Target, a death-on-curing family toxin of a type II toxin-antitoxin system from Gemmata sp. JC673: MTFLTVEQILEIHTEVIRLHGGDPAVHDHGLIESAAYQPQATFDGRYLNPTLPDMASALGFSLTSNHGFKDGNKRIGFTAMDVFLRLNGYKVEADVDDAERVALAVAAHQMNRNDFTEWVRAHIVPLTTE

Starting nanobody: QVQLQESGGGLVQAGGSLRLSCAASGRSVSDISYGWFRQAPGKEREFVAAIQAFEGSTKYVDSVKGRFTISRDNSKNTVYLEMNSLKPEDTAVYYCGASLLQPEDPSDPEQYAYWGQGTQVTVSS

Structure prediction before any mutation:
Amino acid sequence: MTFLTVEQILEIHTEVIRLHGGDPAVHDHGLIESAAYQPQATFDGRYLNPTLPDMASALGFSLTSNHGFKDGNKRIGFTAMDVFLRLNGYKVEADVDDAERVALAVAAHQMNRNDFTEWVRAHIVPLTTE
Amino acid sequence: QVQLQESGGGLVQAGGSLRLSCAASGRSVSDISYGWFRQAPGKEREFVAAIQAFEGSTKYVDSVKGRFTISRDNSKNTVYLEMNSLKPEDTAVYYCGASLLQPEDPSDPEQYAYWGQGTQVTVSS
């Protein structure tokens, strides 16, 4: 299992802002650190998020809803989650409008973590590599 | 941050071959999306070829299909553009661009955040 680092998330966020606009500032670095470590969080030697969809959901949900960045929290949430999946042999495959609807719902506290995890489980597919 | 260095350009006769290299540092070459672009004097930068991060799917401009091949080598952390059957119209400065994302339009230079300095390719008739 390959996990994203805080540094990698910050670099991806900078590029997201470059492409889509907004303020690149970090509002709360601790919230970004917390979100970055969620996929690998353990208790009593076991992952709290034991499957790849659980880990991906933990990352995407936390980045989207914790508001560690000034702008781009929804985009970094989905983008970082997708990069994490790709590093581990999967990708998100979803209709663009449906993915946007889900990201907005998470940001507005209209979709809880469990519902987001089920959405992720239903929309990940294996990568094809060269 | 990703740093890119192009090399392998030069003067070659029409029908000849060259291999351009784009050496990357900072990140694994397989985790990054790359594009080759070229610019002739007085013209805008034009798309040549791209390779997508992870899956390695490729795209080419029609004028180079069957003649040019983009590839990557993890052991050297390098992206290549092999150019065969070169024509005078291939004469340009060739640039390597990189993105940490998955460009929806790999032919759009704005999709790429990092750029090398370019390498000159001159094809004489």

The site lay mostly on the toxin's helices. Target Glu11, Glu15 and Arg18 met mainly the nanobody's CDR3, with CDR1 also reaching Glu11. Target Arg86, Leu87, Lys91 and the C-terminal tail met mainly CDR2. Residues are numbered sequentially along each chain, not by an antibody scheme. All structures and effects described here were predicted by computation and assessed at the interface, not measured. Each mutant was compared with the parent, the best design up to that point.

F54M + E110R was a much poorer predicted binder. In the parent, Phe54 of CDR2 rested against target Arg86 and Leu87, and the backbone of Glu110 in CDR3 hydrogen-bonded to target Arg18. The mutant could not be placed reliably. Losing the aromatic ring or bringing a positive charge near Arg18 could each have hurt, but the two were not separated.

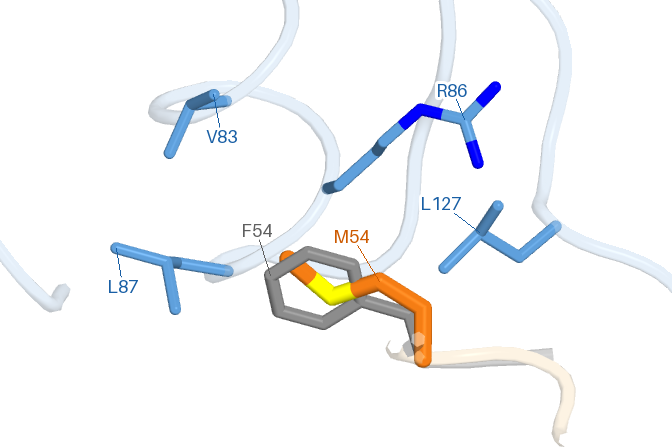
F54M beside target Val83, Arg86, Leu87 and Leu127, with the old side chain in gray, the new one in orange and target residues in blue. The close-ups each come from a single predicted structure, whose polar contacts are dashed; the description keeps to bonds found in a majority of the models.

E55Y was predicted to destabilize the complex severely. Glu55 in CDR2 had formed salt bridges with target Arg86 and Lys91, lain against Leu127 and Thr128, and hydrogen-bonded to the tail. No dependable binding mode emerged with tyrosine, which is bulkier and has no charge to pair with those basic residues.

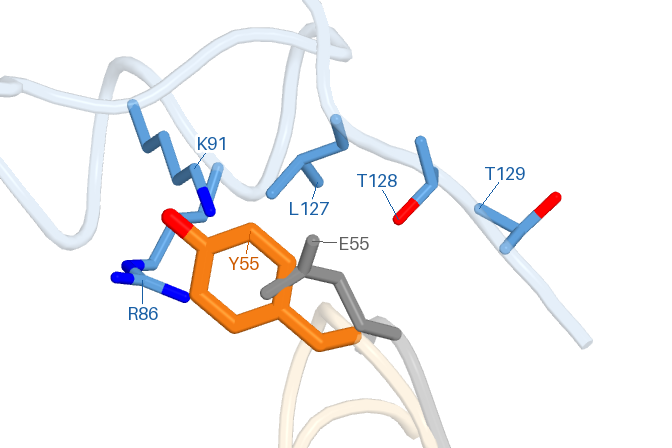
E55Y laid onto the parent's pose, with target Arg86, Lys91, Leu127, Thr128 and Thr129.

With E55D, predicted affinity decreased sharply. Aspartate kept the charge but lost the salt bridges and hydrogen bonds, only grazing the target's tail. Binder Gln111 also lost its bond to target Arg18, and new contacts from CDR1 and Leu101 did not compensate. The position seemed to need glutamate's reach as well as its charge.

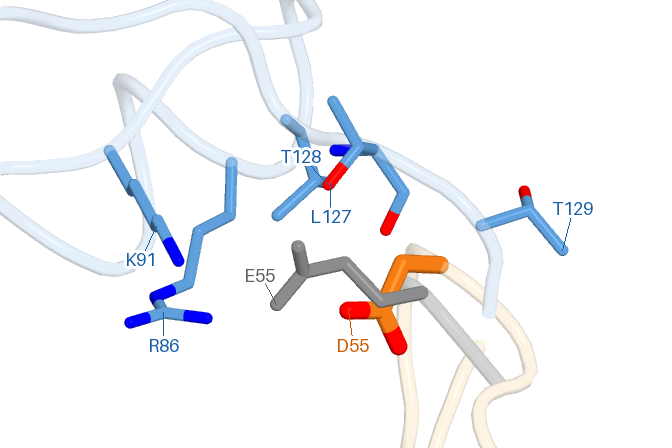
E55D with target Arg86, Lys91 and Leu127 to Thr129.

E110I increased predicted affinity and became the parent. The backbone hydrogen bond to target Arg18 survived, and isoleucine added contact with target Leu19, a plausible hydrophobic gain. Elsewhere, binder Ser28 picked up a hydrogen bond to target Glu11, and binder Glu55 settled against target Lys91.

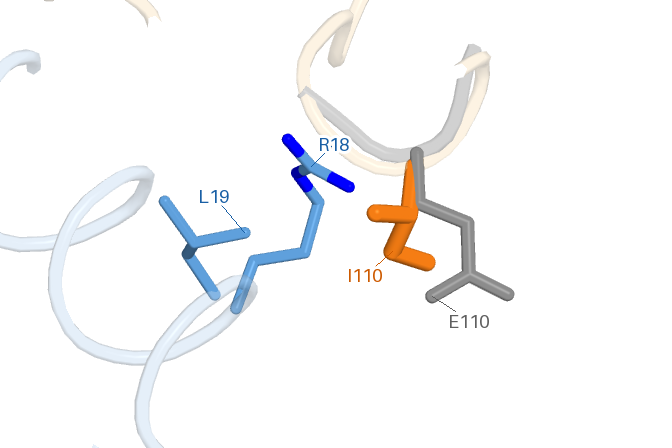
E110I next to target Arg18 and Leu19.

S99D made a far poorer predicted binder. Ser99 in CDR3 had hydrogen-bonded to target Glu15, and the mutant's placement was uncertain. Aspartate replaced a hydrogen-bond donor with a negative charge facing another, which probably caused repulsion.

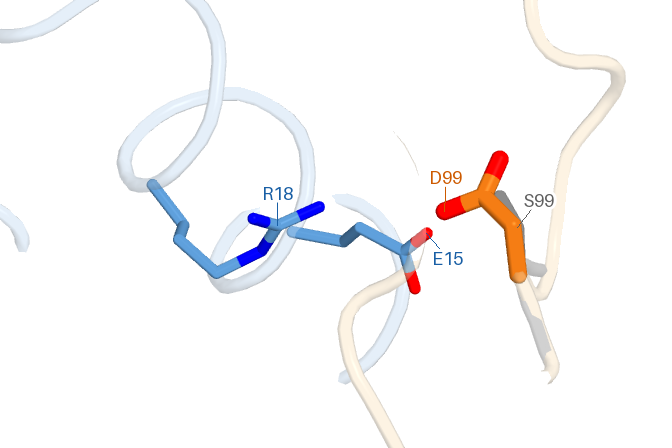
S99D overlaid on the parent's pose, near target Glu15 and Arg18.

I110D lowered predicted affinity. The backbone still bonded to target Arg18, but the contact with Leu19 disappeared. As with the original glutamate, an acid here formed no salt bridge with the arginine, suggesting that nonpolar contact with Leu19 was the better use of this side chain.

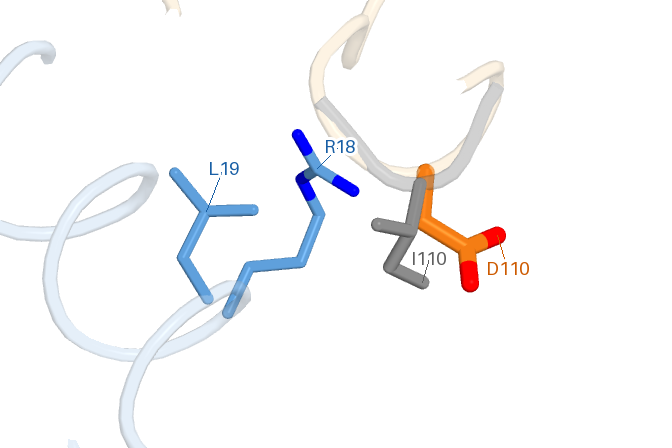
I110D beside target Arg18 and Leu19.

Y112T was predicted to destabilize the complex greatly. Both tyrosine and threonine at this CDR3 position only brushed target Arg18, so direct contacts did not explain the loss. Binder Leu101 came away from target Val16, while binder Val29 gained contact with target Ile12. The ring may have supported the shape of CDR3.

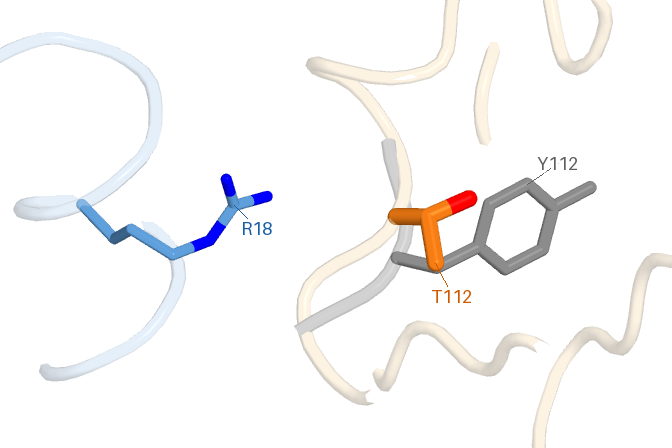
Y112T with target Arg18.

Predicted affinity fell steeply with L100D. Leu100 in CDR3 had lain against target Glu11 and Glu15, with its backbone hydrogen-bonded to Glu15. The mutant had no reliable pose. Leucine can cover the aliphatic stems of glutamates, whereas aspartate would crowd another negative charge among them.

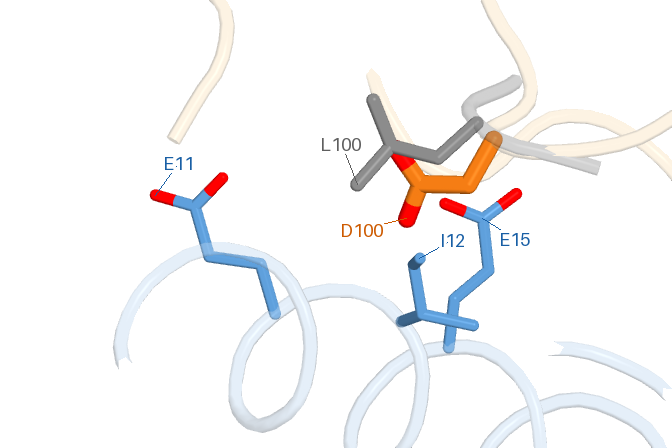
L100D superposed on the parent's pose, with target Glu11, Ile12 and Glu15.

A113G was a much poorer predicted binder. Ala113 in CDR3 had nestled against target Glu15 and Arg18, which glycine scarcely reached. The nanobody shifted, and its Leu101 lost target Val16. The methyl group probably filled a small space, and glycine may also have loosened the loop.

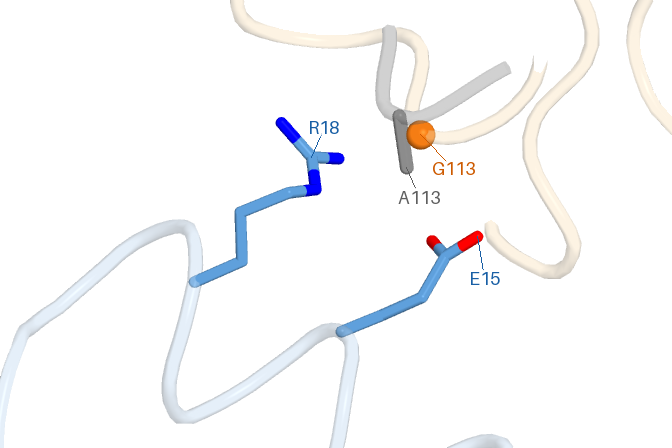
A113G near target Glu15 and Arg18.

S28G + I110F decreased predicted affinity by a wide margin. The substitutions removed the CDR1 hydroxyl available to target Glu11 and put a large ring where isoleucine had met target Leu19. The complex was not modelled with confidence, and neither change could be singled out.

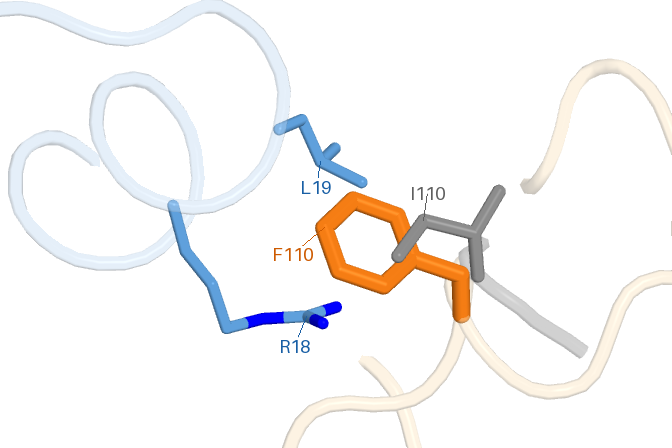
I110F with target Arg18 and Leu19.

L101K + I110D was predicted to be strongly destabilizing. Leu101 in CDR3 had rested on target Glu15 and Val16, and Ile110 on target Leu19, but the mutant found no convincing pose. I110D alone had cost less and kept a pose, so lysine probably added to the damage. Its charge might suit Glu15 but would sit poorly against Val16.

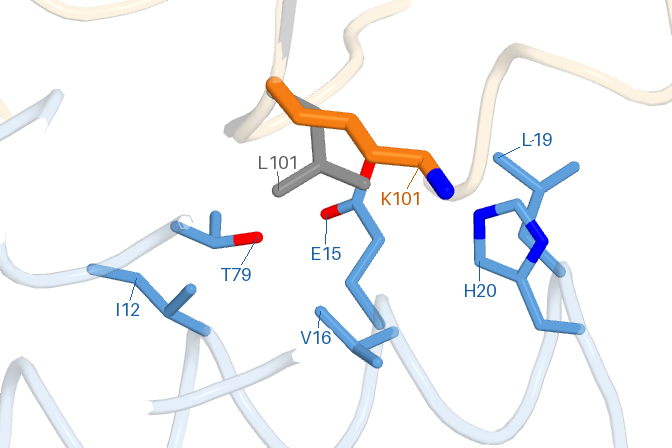
L101K laid onto the parent's pose, among target Ile12, Glu15, Val16, Leu19, His20 and Thr79.

Q102L was a better predicted binder and was carried forward. Gln102 in CDR3 had both touched and hydrogen-bonded to target Arg86, and leucine kept only the packing. The contacts alone did not explain the gain, though a nonpolar side chain may suit the arginine's aliphatic stem and cost less to remove from water.

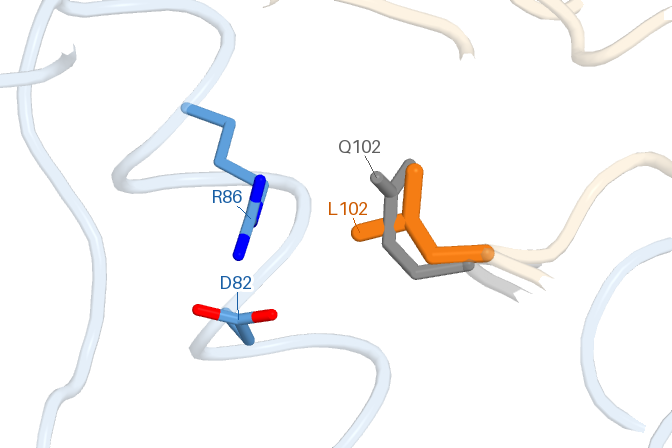
Q102L beside target Asp82 and Arg86.

L101P caused a large decrease in predicted affinity. Leucine's contacts with target Glu15 and Val16 gave way to an uncertain binding mode. Proline has less reach and constrains the backbone, so it may have both vacated the hydrophobic surface and distorted CDR3.

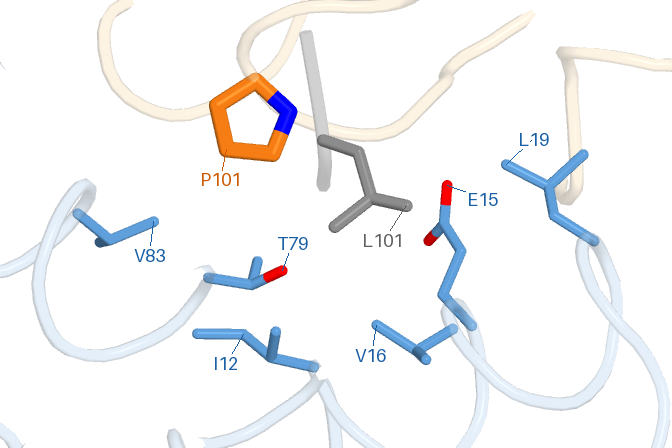
L101P overlaid on the parent's pose, with target Ile12, Glu15, Val16, Leu19, Thr79 and Val83.

I110Y left predicted affinity essentially unchanged, and isoleucine was kept. In this parent, Ile110 showed only its backbone bond to target Arg18. Tyrosine retained it, bonded to the backbone of Arg18 as well and touched Leu19, without net benefit. A ring was thus tolerated, hinting that bulk alone had not undone S28G + I110F.

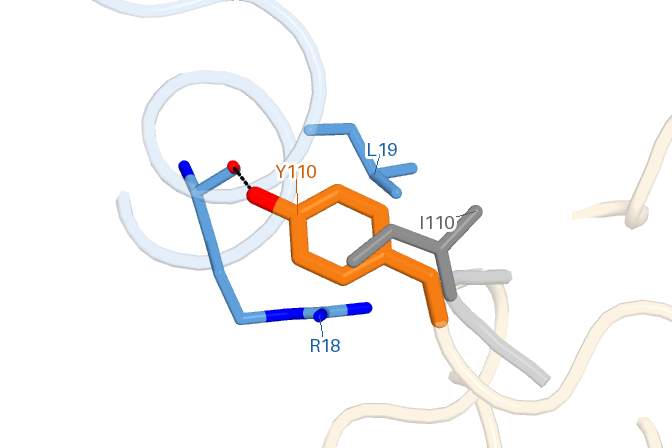
I110Y next to target Arg18 and Leu19.

V29L + P103L was predicted to stabilize the complex and became the parent. Val29 in CDR1 had touched target Ile12, and the longer leucine reached Gln8 too. Binder Ile110 also regained target Leu19. Neither proline nor leucine at CDR3 position 103 made a persistent target contact. Fuller CDR1 packing was a plausible cause, but a change in CDR3 shape could equally have contributed.

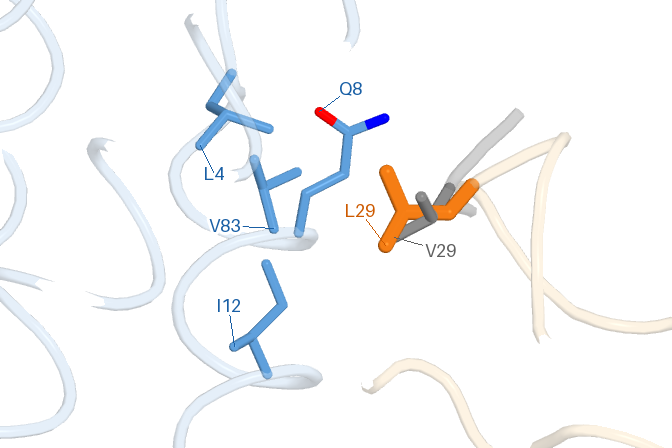
V29L among target Leu4, Gln8, Ile12 and Val83.

F54D was a far poorer predicted binder. Without the ring that had covered target Arg86 and Leu87, the nanobody could not be positioned with any certainty. Although aspartate could in principle pair with arginine, this spot appeared to need a broad nonpolar surface.

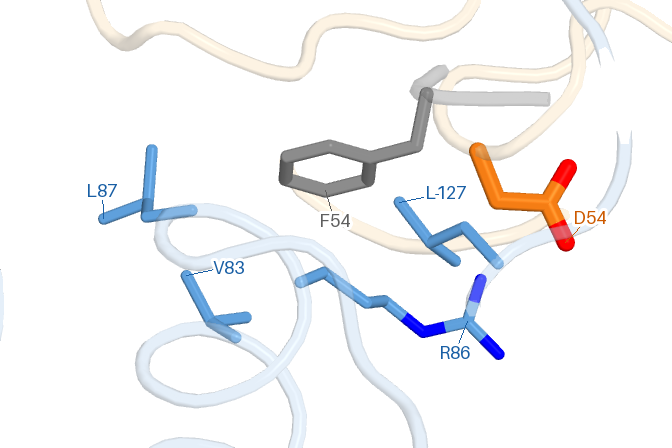
F54D superposed on the parent's pose, with target Val83, Arg86, Leu87 and Leu127.

With S99G, predicted affinity dropped heavily. The hydrogen bond to target Glu15 vanished, as did the one from the backbone of binder Leu100. Binder Leu29 and Leu101 also lost target Ile12 and Val16, respectively. Since glycine brought no charge and still fared badly, the serine hydroxyl itself probably helped seat CDR3.

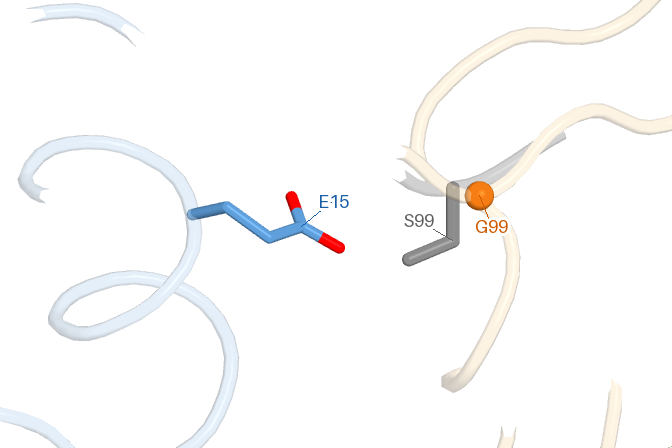
S99G with target Glu15.

The best design overall carried V29L + Q102L + P103L + E110I. It was a much better predicted binder than the starting nanobody, with a confidently modelled interface.

Final nanobody: QVQLQESGGGLVQAGGSLRLSCAASGRSLSDISYGWFRQAPGKEREFVAAIQAFEGSTKYVDSVKGRFTISRDNSKNTVYLEMNSLKPEDTAVYYCGASLLLLEDPSDPIQYAYWGQGTQVTVSS

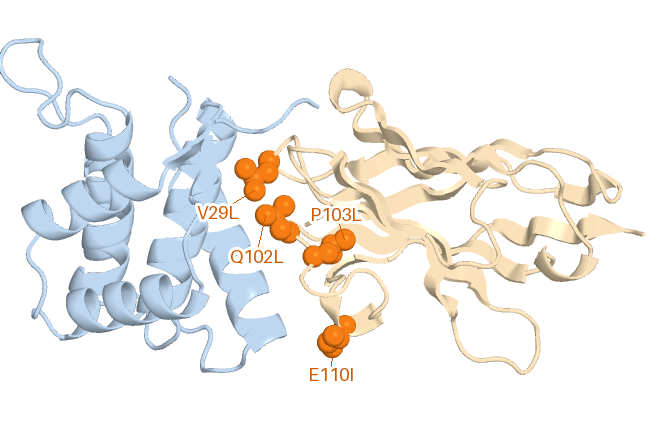
The final complex, with the target in pale blue, the binder in pale orange and the side chains that differ from the start as orange spheres.

Against this target, the predictions favored a CDR3 fitted closely around target Glu15. That meant a small hydrogen-bond donor at binder position 99, leucines at 100 and 101 to cover target Glu11, Glu15 and Val16, and alanine at 113 against Glu15 and Arg18. The binder's backbone at 110 and 111 held Arg18, while isoleucine or tyrosine at 110 reached target Leu19. Tyr112 was worth keeping despite little direct contact.

In CDR2, the predictions favored phenylalanine at 54 over target Arg86 and Leu87, and glutamate at 55 to reach Arg86, Lys91 and the tail. Leucine was preferred to glutamine at 102, though its contact with Arg86 was not evident in the final model. In CDR1, Ser28 bonded to target Gln8 and Glu11, and Leu29 covered Gln8 and Ile12, although its benefit was seen only together with Leu103.

The predictions disfavored aspartate at binder positions 54, 55, 99, 100 and 110, tyrosine at 55, glycine at 99 or 113, threonine at 112, and proline or probably lysine at 101. Although the site was rich in charged residues, the predicted gains all came from making the binder's side chains more hydrophobic while preserving its main polar anchors.